# Nanobody replacements against a ParE toxin

The target is the ParE toxin of the parDE type II toxin-antitoxin system from Rubritalea.

Target sequence: MADYKLSLLAEEDLISIYAYTYETWGIEQLDTYKGYLTKALEEITADPFGIGSKSRDDLAEGCRTYRVQHHYYVYRVKNSTVETARVLHEYMDFHLQTKESYFPI

Starting nanobody, numbered sequentially along the chain: DVQLQASGGGSVQAGGSLRLSCVASQNISPFFLLGWYRQVPGSQRERVALIVVRTIFYAGSVEGRFTISRDNAKNSIYLQMNNLKPEDSAVYYCRARRGADYWGQGTQVTVSS

All structures and outcomes here come from computational predictions of the binding interface, not from measurements.

## Thr55→Phe/Phe57→Ile

What happens when the binder's CDR2 gains an aromatic ring at position 55 and gives one up at 57?

Result: The prediction is about level, so the starting design remains the parent sequence. Phe55 trades threonine's hydrogen bond to target Lys34 for packing against Leu30 and Lys34, while keeping Tyr18. Ile57 only grazes Tyr18, whereas Phe57 lay against both it and Ile15. The binder also shifts and rearranges its salt bridges, so neither replacement can be judged separately.

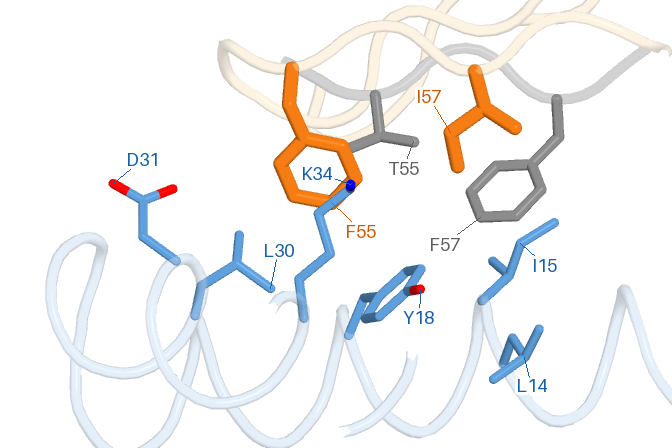
Thr55→Phe/Phe57→Ile near target Ile15, Tyr18, Leu30 and Lys34, with old side chains gray, new ones orange and target residues blue. Each close-up shows one of several predicted models, with close polar atoms joined by dashes; the description keeps to bonds found in a majority of the models.

## Thr55→Ile

How does isoleucine compare with threonine at binder position 55?

Result: This variant is a better predicted binder and becomes the parent sequence. Both residues branch at the first side-chain carbon and touch target Tyr18, but isoleucine packs against Lys34 instead of hydrogen-bonding to it. Lysine has a long hydrocarbon stem beneath its charge, and a nonpolar fit there may be worth more than the bond.

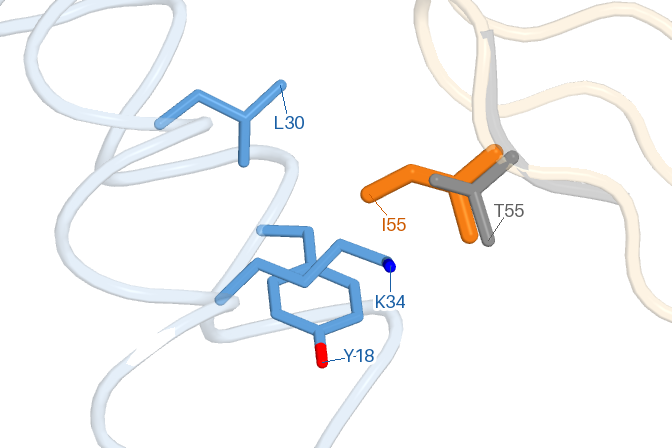
Thr55→Ile beside target Tyr18, Leu30 and Lys34.

## Leu50→Arg

Binder Leu50, in CDR2, rests on target Ile15 near two glutamates. What does a positive charge do here?

Result: The replacement is computed to be unfavorable, and Leu50 stays. Arg50 forms salt bridges with target Glu11 and Glu12 but leaves Ile15. The binder's framework Arg47, which already paired with both glutamates, loses Glu12 and its own Ile15 contact. The new charge seems to duplicate existing work at the cost of hydrophobic packing.

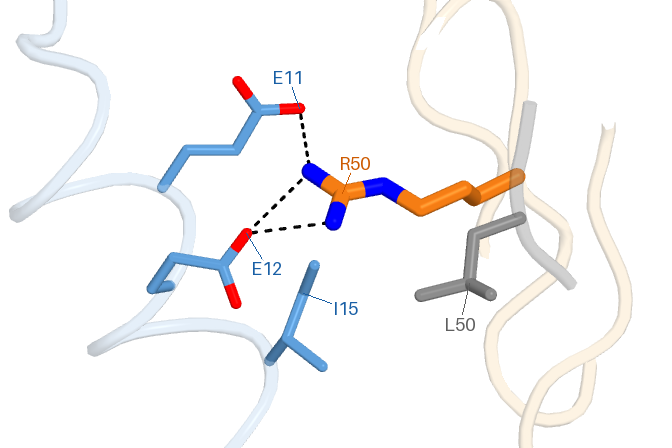
Leu50→Arg with target Glu11, Glu12 and Ile15.

## Phe32→Tyr

What follows from adding a hydroxyl to the binder's CDR1 ring at position 32?

Result: Tyrosine comes out ahead in the prediction and joins Ile55 in the parent sequence. The ring still lies against target Tyr22 and Glu23, and the residue now hydrogen-bonds to Glu23. Its contact with Ala19 passes to binder Val52. Adding a polar bond while retaining aromatic packing plausibly explains the gain.

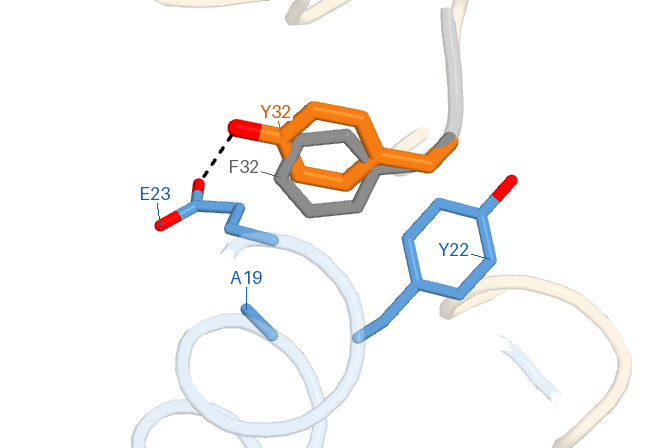
Phe32→Tyr next to target Ala19, Tyr22 and Glu23.

## Arg54→Trp

Binder Arg54, in CDR2, touches target Ile27 and forms a salt bridge with Asp31. How does a broad, uncharged ring compare?

Result: The replacement is computed to be roughly neutral and is not adopted here. Trp54 spreads across target Ile27, Leu30, Asp31 and Lys34, and binder Val53 also reaches Ile27. The wider packing appears to offset the lost salt bridge and little more.

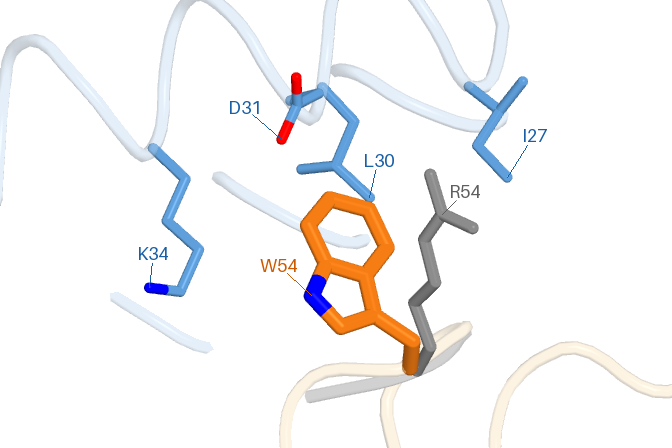
Arg54→Trp against target Ile27, Leu30, Asp31 and Lys34.

## Ile55→Val

Valine is isoleucine less one carbon. How does it fare at binder position 55?

Result: The variant falls far behind in the prediction, so Ile55 is kept. Val55 touches the same target residues, Tyr18 and Lys34, so the contacts alone do not explain the drop. The shorter side chain may fill the space less snugly.

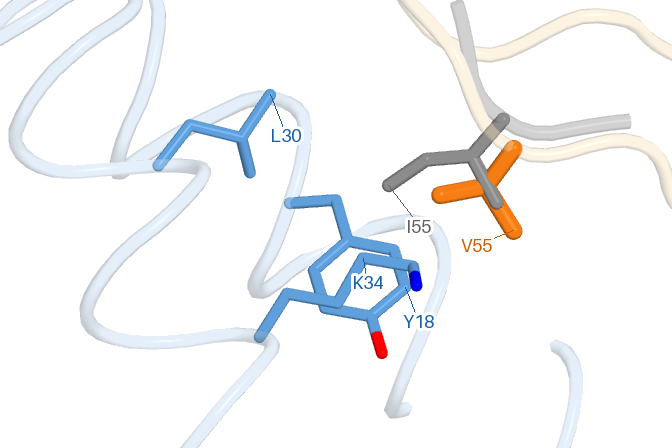
Ile55→Val near target Tyr18, Leu30 and Lys34.

## Leu50→Asn

What does a polar residue of about leucine's size do at binder position 50?

Result: Asparagine gives a poorer predicted binder, and the parent sequence stands. Asn50 still meets target Ile15, and binder Tyr32 picks up Ala19. An amide gives up favorable contact with water when pressed against a hydrocarbon, which probably makes it a worse partner for Ile15.

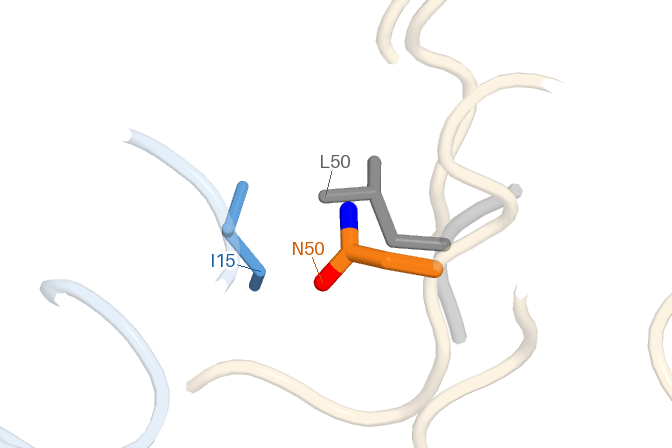
Leu50→Asn beside target Ile15.

## Leu50→Phe

And how does a larger hydrophobic residue fare at the same binder position?

Result: This replacement is computed to be strongly unfavorable and is dropped. Phe50 contacts target Ile15 just as leucine does, with no new partner. The contacts show no cause, though a rigid, flat ring may fit badly where a branched chain sits comfortably.

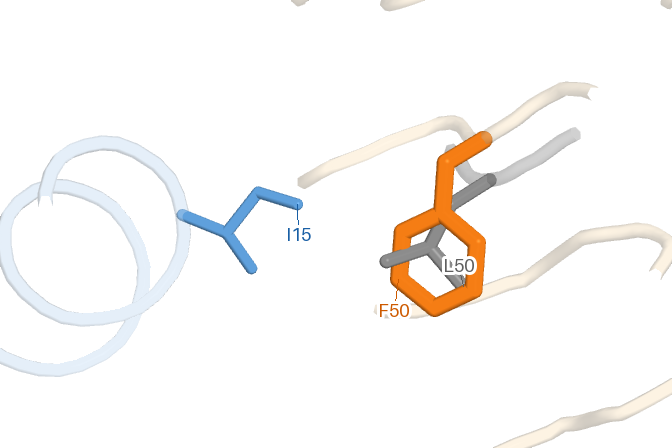
Leu50→Phe beside target Ile15.

## Ile55→Ser

What happens when binder position 55 carries a small side chain with a hydroxyl?

Result: The prediction puts serine far behind, leaving Ile55 in place. Ser55 touches target Tyr18 and, like the original threonine, hydrogen-bonds to Lys34 rather than packing on it. That bond apparently cannot make up for the missing nonpolar bulk.

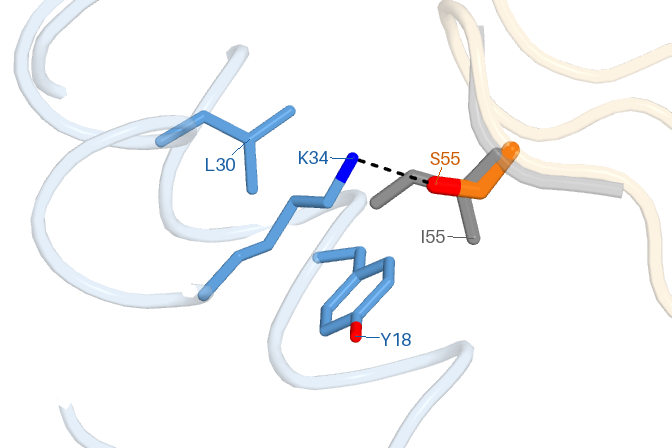
Ile55→Ser with target Tyr18, Leu30 and Lys34.

## Arg54→Trp/Ala100→Arg

How does the binder fare with tryptophan at position 54 together with arginine at 100, in CDR3?

Result: The pair is computed to be favorable, and both replacements enter the parent sequence. Trp54 again exchanges the salt bridge for packing across target Ile27, Leu30, Asp31 and Lys34. Binder Val53 gains Ile27, while Val52 loses Ala19.

Since Trp54 alone was neutral, Arg100 seems to make the difference in this setting, yet neither it nor Ala100 has a stable target contact. It restores the positive charge removed at 54, which might suit this acidic target, but that is conjecture.

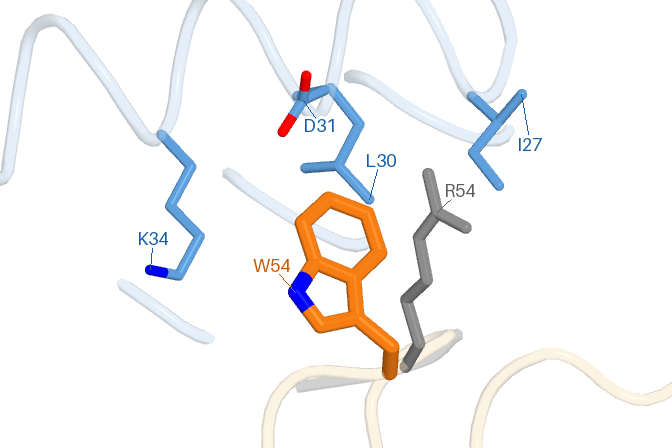
Arg54→Trp amid target Ile27, Leu30, Asp31 and Lys34.

## Tyr32→Gln

Glutamine can also donate a hydrogen bond. How does it compare with tyrosine at binder position 32?

Result: It comes out behind in the prediction, and Tyr32 is retained. Gln32 keeps the contacts with target Tyr22 and Glu23, including the hydrogen bond, and binder Val52 regains Ala19. With the same partners present, the likely loss is the ring's broad, rigid surface.

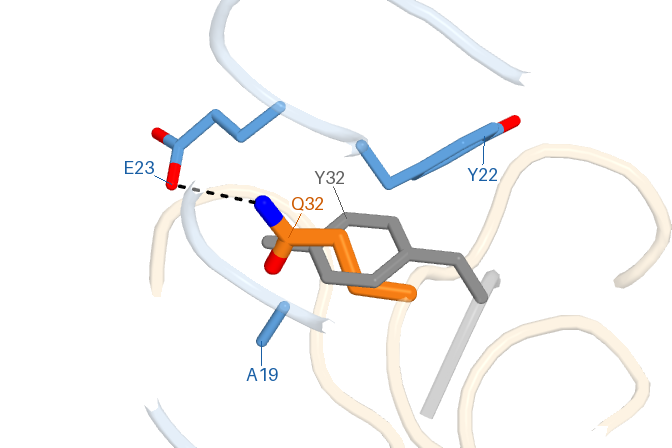
Tyr32→Gln near target Ala19, Tyr22 and Glu23.

## Pro30→Ser

What is the effect of exchanging a rigid proline for serine in the binder's CDR1?

Result: Predicted binding is essentially unchanged, so the parent sequence keeps Pro30. Neither residue makes lasting contact with the target. Binder Val52 slips off target Ile15, without an evident cost.

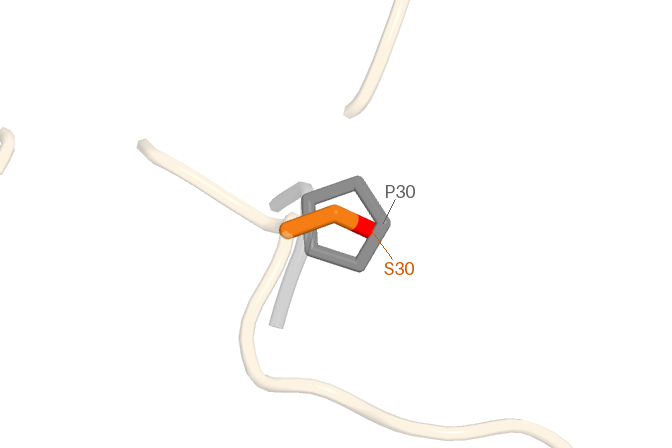
Pro30→Ser, with no target residue close enough to show.

## Ile28→Leu

What does moving a side-chain branch do at binder position 28, also in CDR1?

Result: The two designs are about even in the prediction, and Ile28 stays. Neither isomer engages the target steadily. Elsewhere, binder Arg97 gains a salt bridge with target Glu23 while Val52 loses Ile15, changes that may cancel or simply matter little.

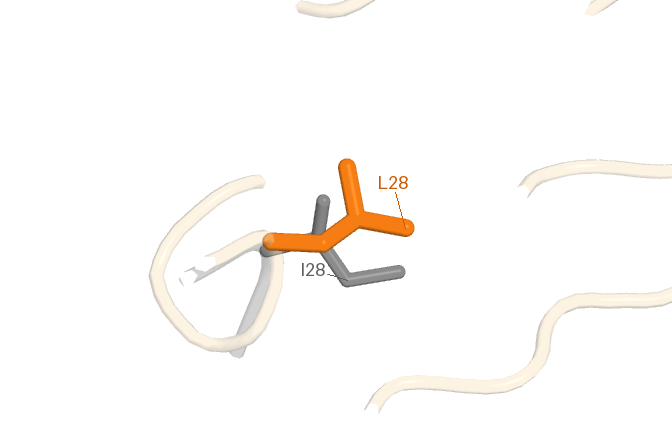
Ile28→Leu, with no target residue near enough to be drawn.

## Phe57→Asp

Binder Phe57 lies across target Leu14, Ile15 and Tyr18. What happens with a small acidic residue there?

Result: This is a far poorer predicted binder and is set aside. No reliable bound arrangement emerges, so Asp57's contacts cannot be described. A charge probably suits this hydrophobic patch badly, particularly with the like-charged target Glu11 nearby.

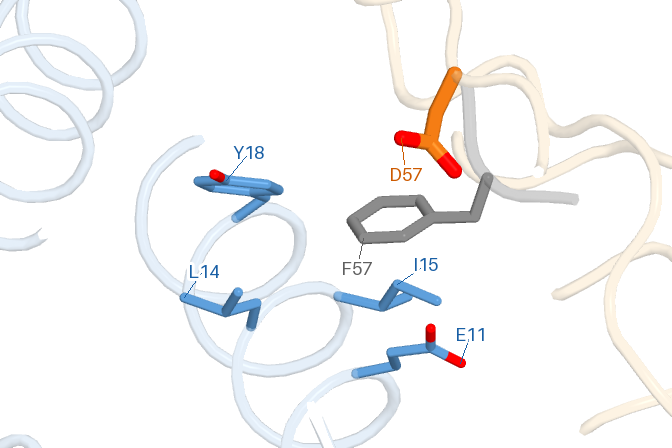
Phe57→Asp by target Glu11, Leu14, Ile15 and Tyr18.

## Pro30→Ser/Tyr32→Phe

How does the binder respond to serine at position 30 combined with the original phenylalanine at 32?

Result: The combination is computed to make little difference, and the parent sequence is unchanged. Ser30 has no steady target partner, and binder Val52 again loses Ile15. Phe32 gives up the hydrogen bond to target Glu23 but packs against Ala19, Tyr22 and Glu23. This tempers the earlier gain from tyrosine: the ring appears to matter consistently, while the hydroxyl's value may depend on the surrounding sequence.

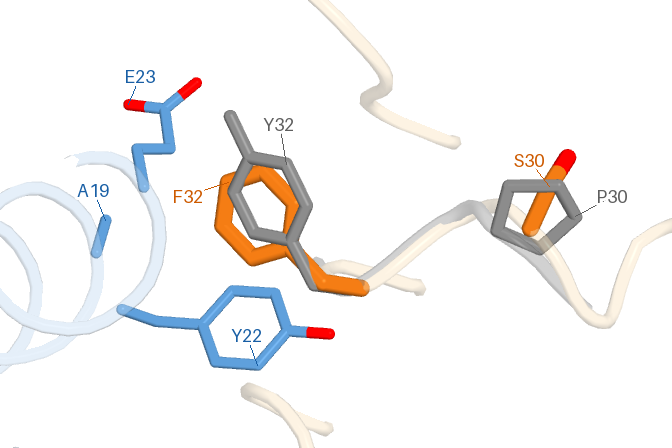
Tyr32→Phe and Pro30→Ser, shown with target Ala19, Tyr22 and Glu23.

## Ile55→Leu

In the current parent sequence, binder Ile55 touches target Tyr18, Leu30 and Lys34. How does its isomer compare?

Result: Leucine is strongly unfavorable in the prediction, so isoleucine remains. Leu55 keeps Tyr18 and Lys34 but misses Leu30. Its binder neighbors lose contacts too: Val52 with Ile15, Trp54 with Lys34, and Phe57 with Leu14. Moving the branch seems to unsettle packing along CDR2, suggesting that shape matters as well as size.

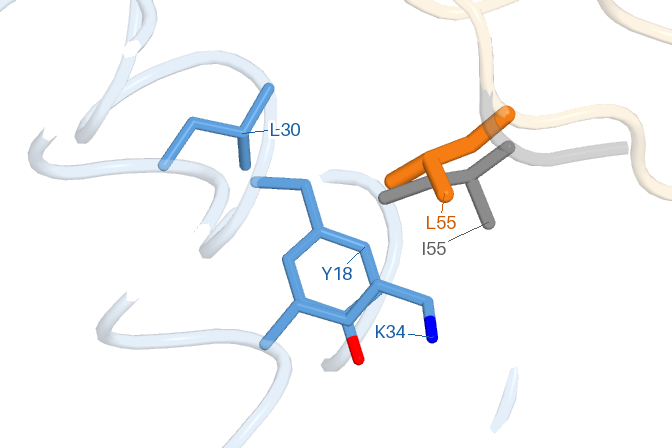
Ile55→Leu beside target Tyr18, Leu30 and Lys34.

## Leu50→His/Arg97→Gly

What happens with histidine at binder position 50 and glycine at 97, in CDR3?

Result: The pair lands far behind in the prediction, and neither replacement is kept. Leu50 packed against target Ile15 and Arg97 only brushed Ala19 and Glu23, but the variant cannot be placed on the target with confidence. Histidine would fit the pattern of poor substitutes for Leu50, while glycine could loosen CDR3. Their effects cannot be separated.

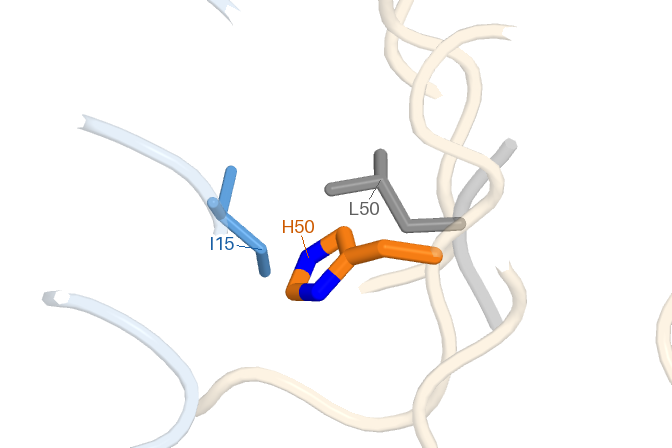
Leu50→His next to target Ile15.

## Ile55→Phe

How does phenylalanine fare at binder position 55 when Phe57 is still present?

Result: The replacement is computed to be highly unfavorable, and Ile55 stays. The prediction yields no dependable complex to compare with isoleucine's packing on target Tyr18, Leu30 and Lys34. Phe55 was tolerated earlier alongside Ile57 and Arg54, in a shifted pose, so crowding among the rings at 54, 55 and 57 is one possible cause.

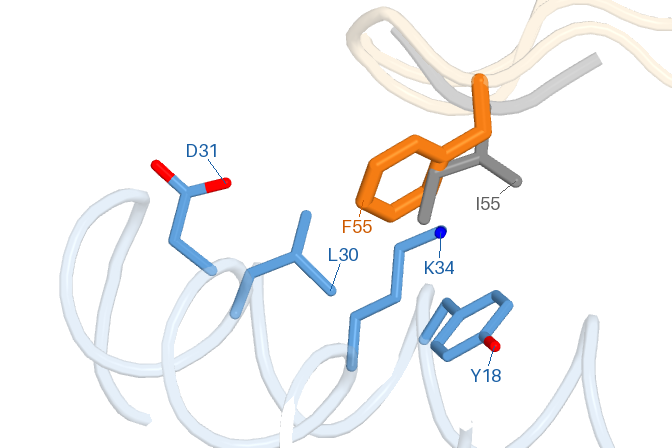
Ile55→Phe near target Tyr18, Leu30, Asp31 and Lys34.

## Val52→Met

What does a longer, flexible side chain do at position 52 of the binder's CDR2?

Result: Methionine makes a much poorer predicted binder, and Val52 is retained. Valine sits against target Ile15 and Tyr18. Met52 keeps Tyr18 but leaves Ile15 for Ala19 and Tyr22, while binder Arg97 gains a salt bridge with Glu23. Other variants lost this Ile15 contact harmlessly, so methionine's length or flexibility is the likelier problem.

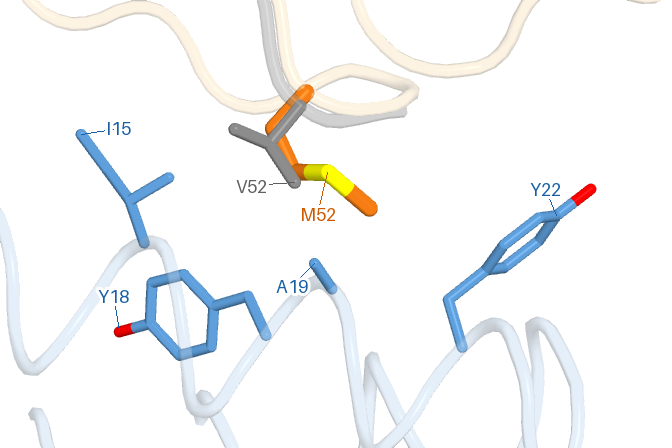
Val52→Met among target Ile15, Tyr18, Ala19 and Tyr22.

## The resulting design

The best design overall carries Phe32→Tyr/Arg54→Trp/Thr55→Ile/Ala100→Arg. It is a far better predicted binder than the starting nanobody, and its interface is modelled with confidence.

Final sequence: DVQLQASGGGSVQAGGSLRLSCVASQNISPFYLLGWYRQVPGSQRERVALIVVWIIFYAGSVEGRFTISRDNAKNSIYLQMNNLKPEDSAVYYCRARRGRDYWGQGTQVTVSS

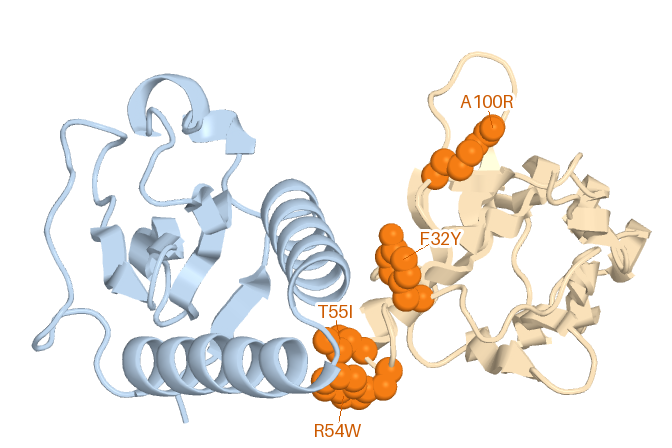
The whole final complex, with the target pale blue, the binder pale orange and side chains that differ from the start as orange spheres.

## What this target wants from a binder

The predictions favor closely fitted hydrophobic side chains, mostly from CDR2, against the target's helical surface. Binder Leu50 and Val52 cover Ile15, with Val52 also meeting Tyr18. Val53 rests on Tyr22, Ile27 and Leu30, and Phe57 spans Leu14, Ile15 and Tyr18. Position 55 does best with isoleucine, whose size and branching appear to suit Tyr18, Leu30 and Lys34.

Around this core, they favor an aromatic ring at binder position 32 against target Tyr22 and Glu23, with tyrosine's hydrogen bond helpful in one setting. Binder Arg47 supplies the salt bridges to Glu11 and Glu12. Position 54 accepts arginine or tryptophan, with tryptophan ahead only when accompanied by Arg100, which has no steady target contact. Positions 28 and 30 are indifferent to the replacements tried.

The predictions argue against polar, charged or aromatic residues at binder position 50, methionine at 52, glutamine at 32 and aspartate at 57. At 55, they disfavor smaller residues, leucine, and phenylalanine between Trp54 and Phe57. On this surface, an extra salt bridge or hydrogen bond is not expected to make up for a poorer fit in the core.